Antibody substitutions at a helical site on a bacterial toxin

An arginine projects from a helix of the target, a bacterial toxin, into a cluster of acidic side chains on the starting antibody's light chain. The structures and binding effects described here all come from model predictions, and experiments might show otherwise.

Target sequence: MGSGNSGFFKNTKGALKPEHLLYELIKSDVKFNKEDVLMITKAKNNKIVWLEKGNNLSGLQHIINRHGNQFLAKGITKEDLPVFLKTTIENGKIIGKQGKFNSQPRIIYEVNYNGKVVKVAITISDNGYIVGANPK

Starting antibody variable domains: VH: EVQLVQSGAEVKKPGASVKVSCKASGYTFDDFIYHWVRQAPGQGLEWIGGIQPFFNLTFYRRKFQGRVTMTADTSTSTVYMELSSLRSEDTAVYYCARTADGYYALAYWGQGTLVTVSS VL: DVQVTQSPSSLSASVGDRVTITCRSSESLLDPEGDYLLSWYLHKPGKAPQLLIYEASNRASGVPDRFSGSGSGTDFTLTISSLQPEDFATYYCQQQYTDIPTFGQGTKVEIK

Co-folded model of the target and the binder:
Amino acid sequence: MGSGNSGFFKNTKGALKPEHLLYELIKSDVKFNKEDVLMITKAKNNKIVWLEKGNNLSGLQHIINRHGNQFLAKGITKEDLPVFLKTTIENGKIIGKQGKFNSQPRIIYEVNYNGKVVKVAITISDNGYIVGANPK
Amino acid sequence: EVQLVQSGAEVKKPGASVKVSCKASGYTFDDFIYHWVRQAPGQGLEWIGGIQPFFNLTFYRRKFQGRVTMTADTSTSTVYMELSSLRSEDTAVYYCARTADGYYALAYWGQGTLVTVSS
Amino acid sequence: DVQVTQSPSSLSASVGDRVTITCRSSESLLDPEGDYLLSWYLHKPGKAPQLLIYEASNRASGVPDRFSGSGSGTDFTLTISSLQPEDFATYYCQQQYTDIPTFGQGTKVEIK
């Protein structure tokens, strides 16, 4: 099993990494770890947003280690997280923003996921990298 | 209740390898990061490496890179550390430890495994 | 690698004393969620280490309230407000800011 294998994570409507978005990210000169990318999407404002395996500080590893059980309490398993975040960024209603020091905004979404209304904060860097997420 | 139970003490000759096991119980095994920490006589705690079974990712302190291998067996809920090319300086108590739920500090520790390297 | 350095290396104190141990990091330990990723442990010979403080200032479950942690950025402190006979031990800080979570060299607290 390799990390980021699509068979390991849920994928409800197609590939989590559409080729045209991967190409767009490559063309943008943004630094990223292509081998570690788990999900790429476009936000409603046409910004490319993506999730990597990450580390202690950012990405899916950070989300699972800090907040995995909080998501599970909302019915969202660690295997669900890439598709949940994709769905939220594409379809969620932005209901607030939080500014923290370090200048990375936290966007508060409300999303209907599997029939359940979930509030989630997602921290996205200026270049589109998903730093973190936690349920509200 | 979280428990980490390690394999028993080992006596090895220089140049040999040792494989220490750490069996986890009381929780979902692959939700957490497992770490190995040692203390040689008269020395402080030294982090060796860690493994995150969910991602099958390992991280090793540079000093041990090339001599240490960490693995996980989900079917037995067990993590392993194998240290090769043993020297007398590797004589130590080896601990496995696990992160807490929601933070990275090492909240749970195994009982320790004494590894003695002598000619 | 991020380095953490403790001071002092050892100290002697009497039961009832206030004890302060410092830990200095080579770079800020602040994560994106606003937490300082530094922990403190107690270690006695023949026993596994015991977590005392996580994220700089939070007491772990079951840890007596005489233990407290504080600090920010690169400078952190463990305080024992009234030293007890069972607090004779070596204390370690550890950063978890990187994937290589290093320990300080330790501070041995000896009871007079």
């Amino acid at each position: 099993m390799g990390s980021g294998n699509s068979g390991f994570f849920k994928n409800t409507k197609g590939a989590l990494k559409p080729e045209h978005l991967l190409y767009e990210l490559i063309k943008s000169d943004v630094k990223f770890n292509k081998e570690d990318v788990l999900m790429i999407t476009k936000a409603k404002n046409n910004k490319i947003v993506w999730l990597e395996k990450g580390n202690n500080l950012s990405g899916l590893q950070h989300i699972i280690n800090r907040h995995g059980n909080q998501f599970l309490a909302k019915g969202i398993t660690k295997e669900d997280l890439p598709v949940f975040l994709k769905t939220t960024i594409e379809n969620g209603k932005i209901i607030g923003k939080q500014g923290k020091f370090n200048s990375q905004p936290r966007i508060i979404y409300e999303v209907n996921y599997n029939g359940k209304v979930v509030k989630v904060a997602i921290t996205i860097s200026d270049n589109g990298y998903i730093v973190g997420a936690n349920p509200k | 209740e979280v428990q980490l139970v390690q394999s028993g003490a080992e006596v090895k000759k220089p140049g040999a390898s040792v494989k220490v096991s750490c069996k986890a119980s009381g929780y979902t095994f692959d939700d957490f990061i497992y770490h190995w920490v040692r203390q040689a006589p008269g020395q402080g705690l030294e982090w060796i490496g860690g493994i995150q079974p969910f991602f099958n990712l390992t991280f090793y302190r540079r000093k041990f890179q090339g001599r240490v291998t960490m693995t996980a067996d989900t079917s037995t809920s067990t993590v392993y550390m194998e240290l090769s090319s043993l020297r007398s300086e590797d004589t130590a108590v080896y601990y496995c430890a696990r992160t807490a739920d929601g933070y990275y500090a090492l909240a749970y520790w195994g009982q320790g495994t004494l590894v003695t390297v002598s000619s | 690698d991020v380095q953490v350095t403790q001071s002092p290396s050892s100290l002697s104190a009497s039961v009832g004393d206030r004890v302060t141990i410092t830990c200095r990091s080579s770079e800020s330990l602040l994560d994106p969620e606003g937490d300082y990723l530094l922990s403190w442990y107690l270690h006695k010979p023949g026993k596994a280490p015991q977590l005392l403080i996580y994220e700089a200032s939070n007491r772990a479950s079951g840890v007596p309230d005489r233990f407290s942690g504080s600090g920010s950025g690169t400078d952190f402190t463990l305080t024992i407000s009234s030293l007890q006979p069972e607090d004779f031990a070596t204390y370690y800080c550890q950063q978890q800011y990187t994937d290589i979570p290093t320990f300080g060299q330790g501070t041995k607290v000896e009871i007079k």

Numbering is sequential along each chain, with no antibody scheme applied. The arginine is target R66, and its partners are light-chain D31, E33, D35 and E55.

The first mutant combines heavy-chain Q52N, F55R and G102H. Originally, Q52 hydrogen-bonds to target N65, F55 lies against target K53, L60, Q61 and I64, and the G102 backbone bonds to target N65 and R66. Relative to the start, the combination is likely very detrimental to binding and is dropped. No reliable pose emerges, and blame cannot be assigned to any one substitution.

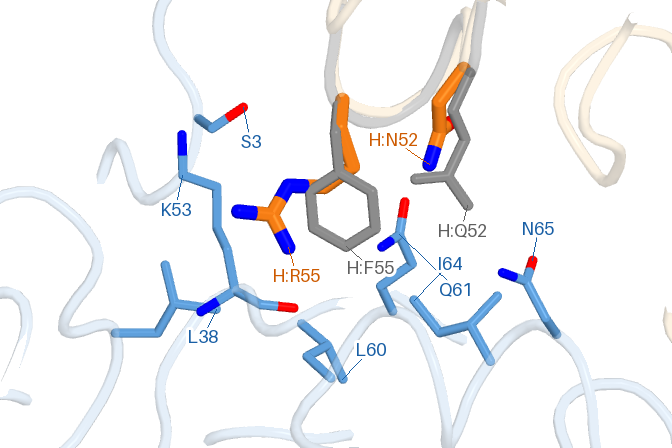
Heavy-chain F55R and Q52N overlaid on the starting pose, with old side chains gray, new ones orange, and target residues including K53, Q61 and N65 blue. Here and below, any dashes link polar atoms that lie close in one sampled model; only those that persist from model to model count as bonds in the text.

Heavy-chain F55L alone replaces that same ring in CDR-H2, the second heavy-chain binding loop. The interface is plausibly more stable, making this the best design so far. Leucine keeps target L60 and Q61 and forms a backbone hydrogen bond to target K53, while heavy-chain L57 and T99 gain contacts with target K53 and N65, respectively. A smaller hydrophobic residue of this shape may let its neighbours settle closer.

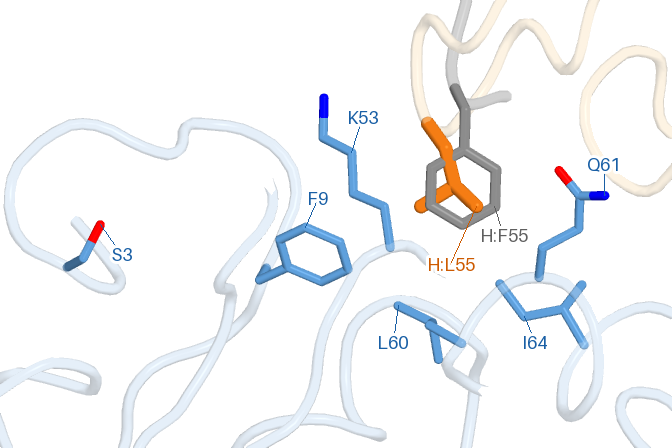
Heavy-chain F55L beside target K53, L60, Q61 and I64.

Light-chain L37Y enlarges a CDR-L1 residue that only grazes target L57 and R66. Predicted binding is about the same, so leucine stays. Tyrosine rests against target L57, but light-chain E33 loses its packing with target H62, and the two effects may cancel.

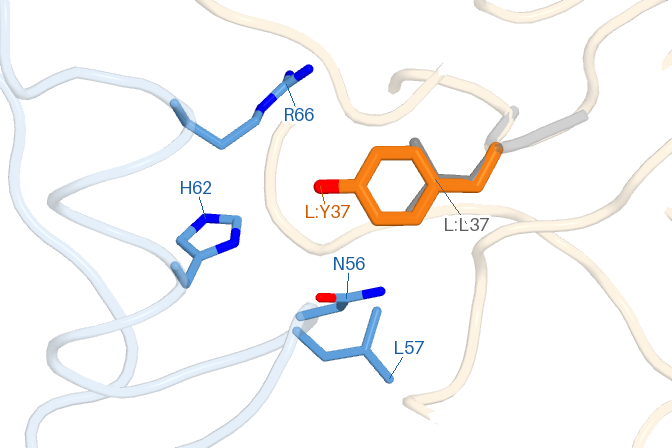
Light-chain L37Y near target L57, H62 and R66.

Heavy-chain D101T changes a CDR-H3 aspartate that both touches and hydrogen-bonds to target N69. The substitution is likely neutral for binding and is not kept. Threonine preserves the packing without the bond, and two light-chain bonds to target N56 also disappear. A negative charge seems dispensable here.

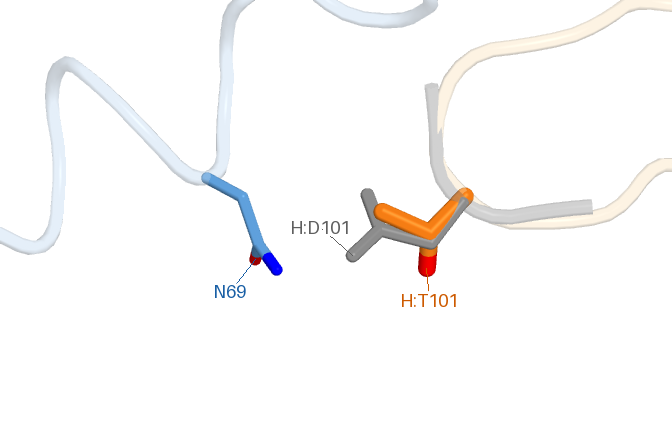
Heavy-chain D101T beside target N69.

Heavy-chain Q52N now comes alone, shortening a CDR-H2 glutamine that only brushes target Q61 in the best design so far. The modelled interface is plausibly more stable, and N52 is carried forward. Asparagine hydrogen-bonds to target Q61, although heavy-chain T99 and Y103 lose bonds to target N65. With one less methylene, the same amide group is probably better placed and less costly to immobilize.

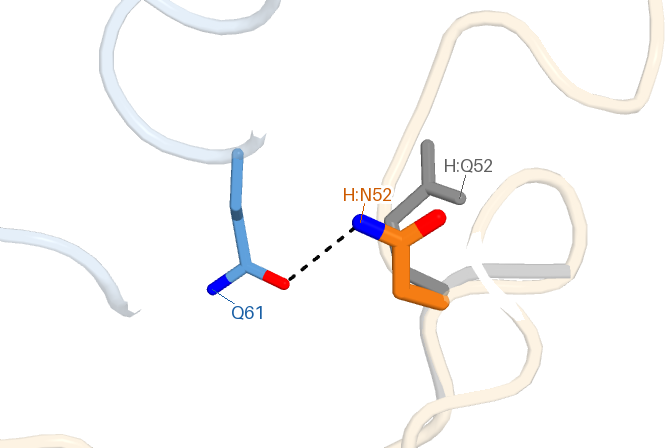
Heavy-chain Q52N beside target Q61.

Light-chain D99N removes the charge from a CDR-L3 residue that touches target N55 and bonds to the target N56 backbone. Binding is expected to be essentially unchanged, and aspartate remains. Asparagine keeps both contacts and adds a hydrogen bond to target Q61. Such a bond may gain little because both partners must give up bonds to water.

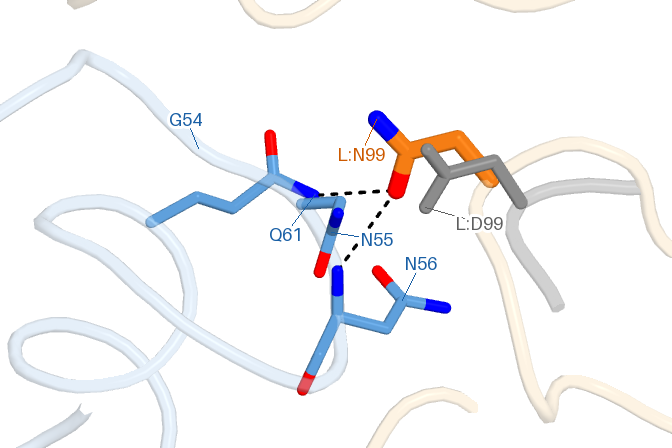
Light-chain D99N near target N55, N56 and Q61.

Heavy-chain F54W enlarges a CDR-H2 ring nestled among target F9, I64, K78 and E79. It is likely detrimental to binding, so phenylalanine stays. Tryptophan retains those partners and reaches target F8, but heavy-chain L55 loses its packing against target K53. The larger ring may displace its neighbour, so touching more of the target need not help.

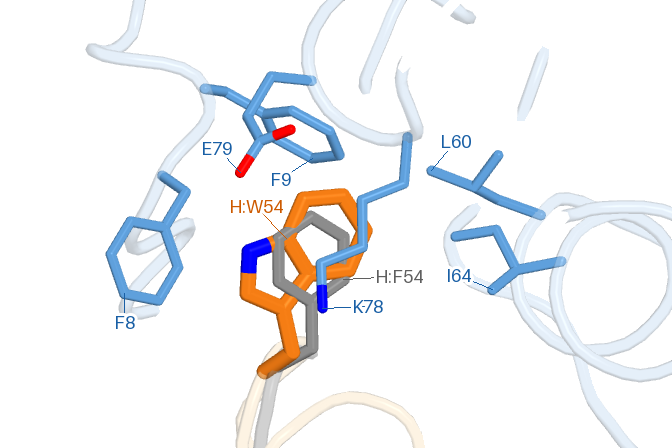
Heavy-chain F54W among target F8, F9, I64, K78 and E79.

Heavy-chain L57R replaces a CDR-H2 leucine lying against target K53. The interface is plausibly far less stable, and the mutant is set aside. Its pose is too uncertain to read contacts from, but placing a positive charge beside lysine could turn favorable packing into repulsion.

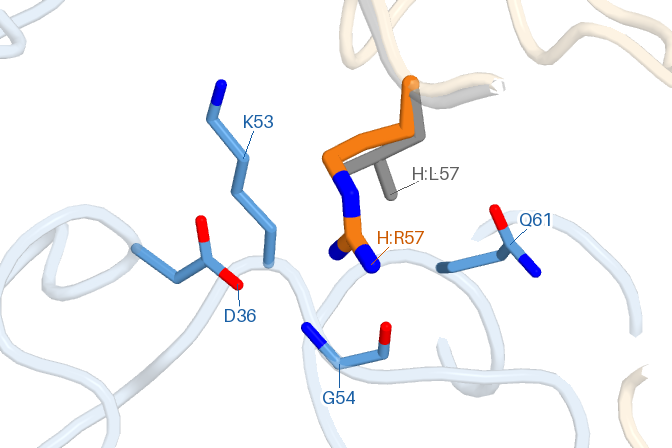
Heavy-chain L57R overlaid on the earlier pose, near target D36, K53 and G54.

Heavy-chain F54Q puts a polar side chain in place of the ring contacting target F9, I64, K78 and E79. Predicted binding is much weaker, and F54 is retained. No dependable pose is available. Taken with the tryptophan result, this suggests that the patch needs a hydrophobic ring of about phenylalanine's size.

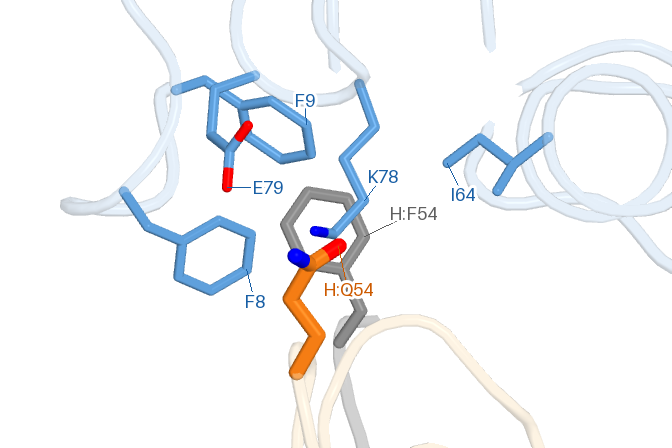
Heavy-chain F54Q overlaid on the earlier pose, near target F9, I64, K78 and E79.

The next mutant joins heavy-chain I33N and Y103H with light-chain I100V. I33, in CDR-H1, touches target Q61 and N65, Y103 skims target N65 and R66, and I100 has no consistent contact. Together they are likely neutral for binding, and none is kept. N33 hydrogen-bonds to target Q61, while H103 stays peripheral and V100 unengaged. The bond may compensate for lost packing, though the individual effects cannot be separated.

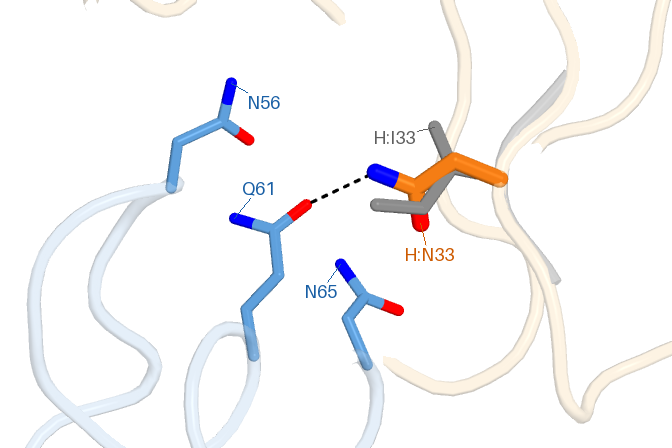
Heavy-chain I33N near target N56, Q61 and N65.

Heavy-chain N56R, D101V and Y104T also come together. Heavy-chain N56 grazes target K53, and D101 bonds to target N69. Y104, in CDR-H3, lies across target N56, N65 and R66, hydrogen-bonding to target H62 and the target N56 backbone. The interface is plausibly more stable, and all three enter the best design so far. R56 still scarcely reaches target K53, V101 rests against target N69, and T104 touches target N56 and N65 without tyrosine's bonds. Heavy-chain G102 also loses its bond to target R66. These contacts do not explain the gain, and no single substitution can take credit.

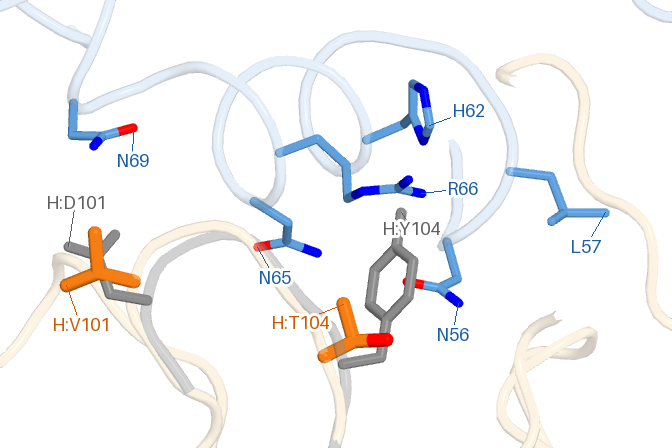
Heavy-chain Y104T and D101V near target N56, N65, R66 and N69.

Light-chain D31L replaces a CDR-L1 aspartate that forms a salt bridge with target R66. Computed binding is weaker, so aspartate stays. Leucine touches the arginine but cannot pair with its charge, and contacts with target N56, L57 and N65 are lost elsewhere. This bridge probably helps position loops from both chains.

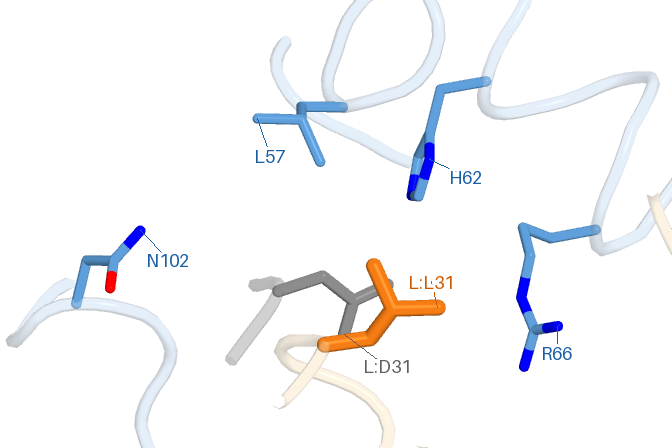
Light-chain D31L near target L57, H62 and R66.

Light-chain D35E lengthens another CDR-L1 salt-bridge partner of target R66. It is likely neutral for binding and is not adopted. Glutamate makes only glancing contact with the arginine. Perhaps its retained charge suffices while light-chain D31 and E55 supply direct bridges.

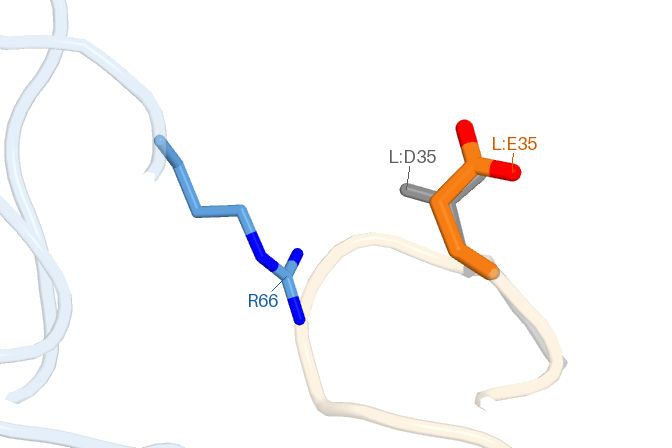
Light-chain D35E beside target R66.

Heavy-chain L55I swaps the leucine contacting target K53, L60 and Q61 for its isomer. The interface is plausibly much less stable, and leucine remains. Isoleucine keeps the backbone bond and most of the packing but loses target L60. Branching nearer the backbone may keep it from reaching that helix residue, though one lost contact hardly explains so large an effect.

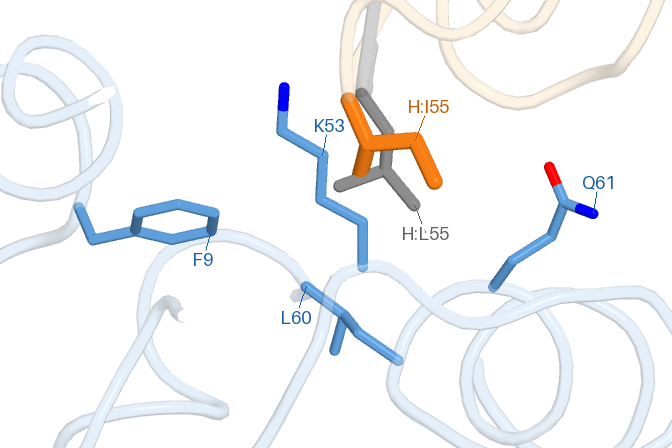
Heavy-chain L55I near target K53, L60 and Q61.

Heavy-chain G102L adds a side chain where the CDR-H3 backbone hydrogen-bonds directly to the backbone of target N65. Binding is predicted to be far weaker, so glycine stays. The bond disappears, leucine only brushes target N65 and N69, and heavy-chain V101 and T104 both lose packing. The added bulk probably pushes the loop off the helix.

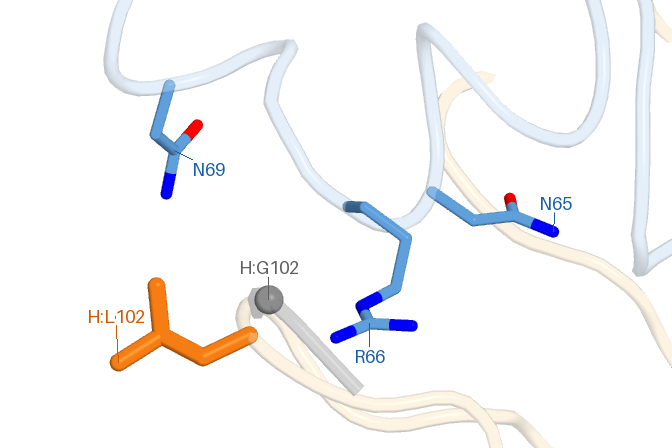
Heavy-chain G102L near target N65, R66 and N69.

The best design overall carries heavy-chain Q52N, F55L, N56R, D101V and Y104T, with the light chain unchanged. Its interface is confidently modelled, and its predicted binding is far better than that of the start.

Final sequence: VH: EVQLVQSGAEVKKPGASVKVSCKASGYTFDDFIYHWVRQAPGQGLEWIGGINPFLRLTFYRRKFQGRVTMTADTSTSTVYMELSSLRSEDTAVYYCARTAVGYTALAYWGQGTLVTVSS VL: DVQVTQSPSSLSASVGDRVTITCRSSESLLDPEGDYLLSWYLHKPGKAPQLLIYEASNRASGVPDRFSGSGSGTDFTLTISSLQPEDFATYYCQQQYTDIPTFGQGTKVEIK

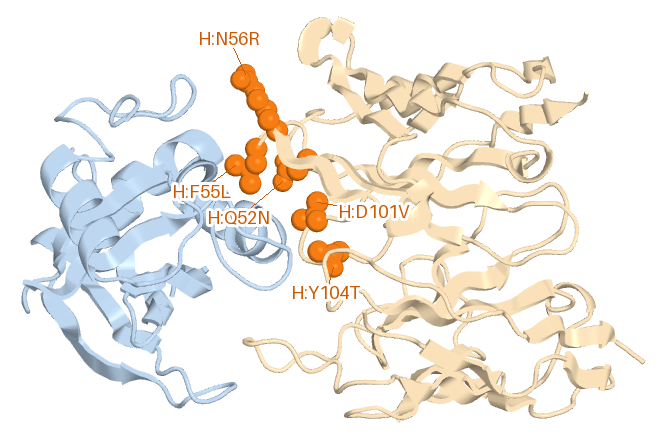
The final complex, with the target pale blue, the antibody pale orange, and side chains that differ from the start as orange spheres.

Against this target, the predictions favor a closely fitted CDR-H2. That means heavy-chain phenylalanine at 54 against target F9 and I64, leucine at 55 reaching target L60, leucine at 57 beside target K53, and asparagine at 52 bonding to target Q61. In CDR-H3 they favor glycine at 102 for backbone contact with target N65, while valine at 101 and threonine at 104 are favored only as a set with heavy-chain R56.

They also favor acidic partners for target R66, with the clearest evidence for light-chain D31. Heavy-chain D30 and D31 likewise pair with target K78, though neither is varied. The substitutions they disfavor are a larger ring or a polar residue at heavy-chain 54, branching near the backbone at 55, positive charge at 57, bulk at 102, and a hydrophobic replacement for light-chain D31.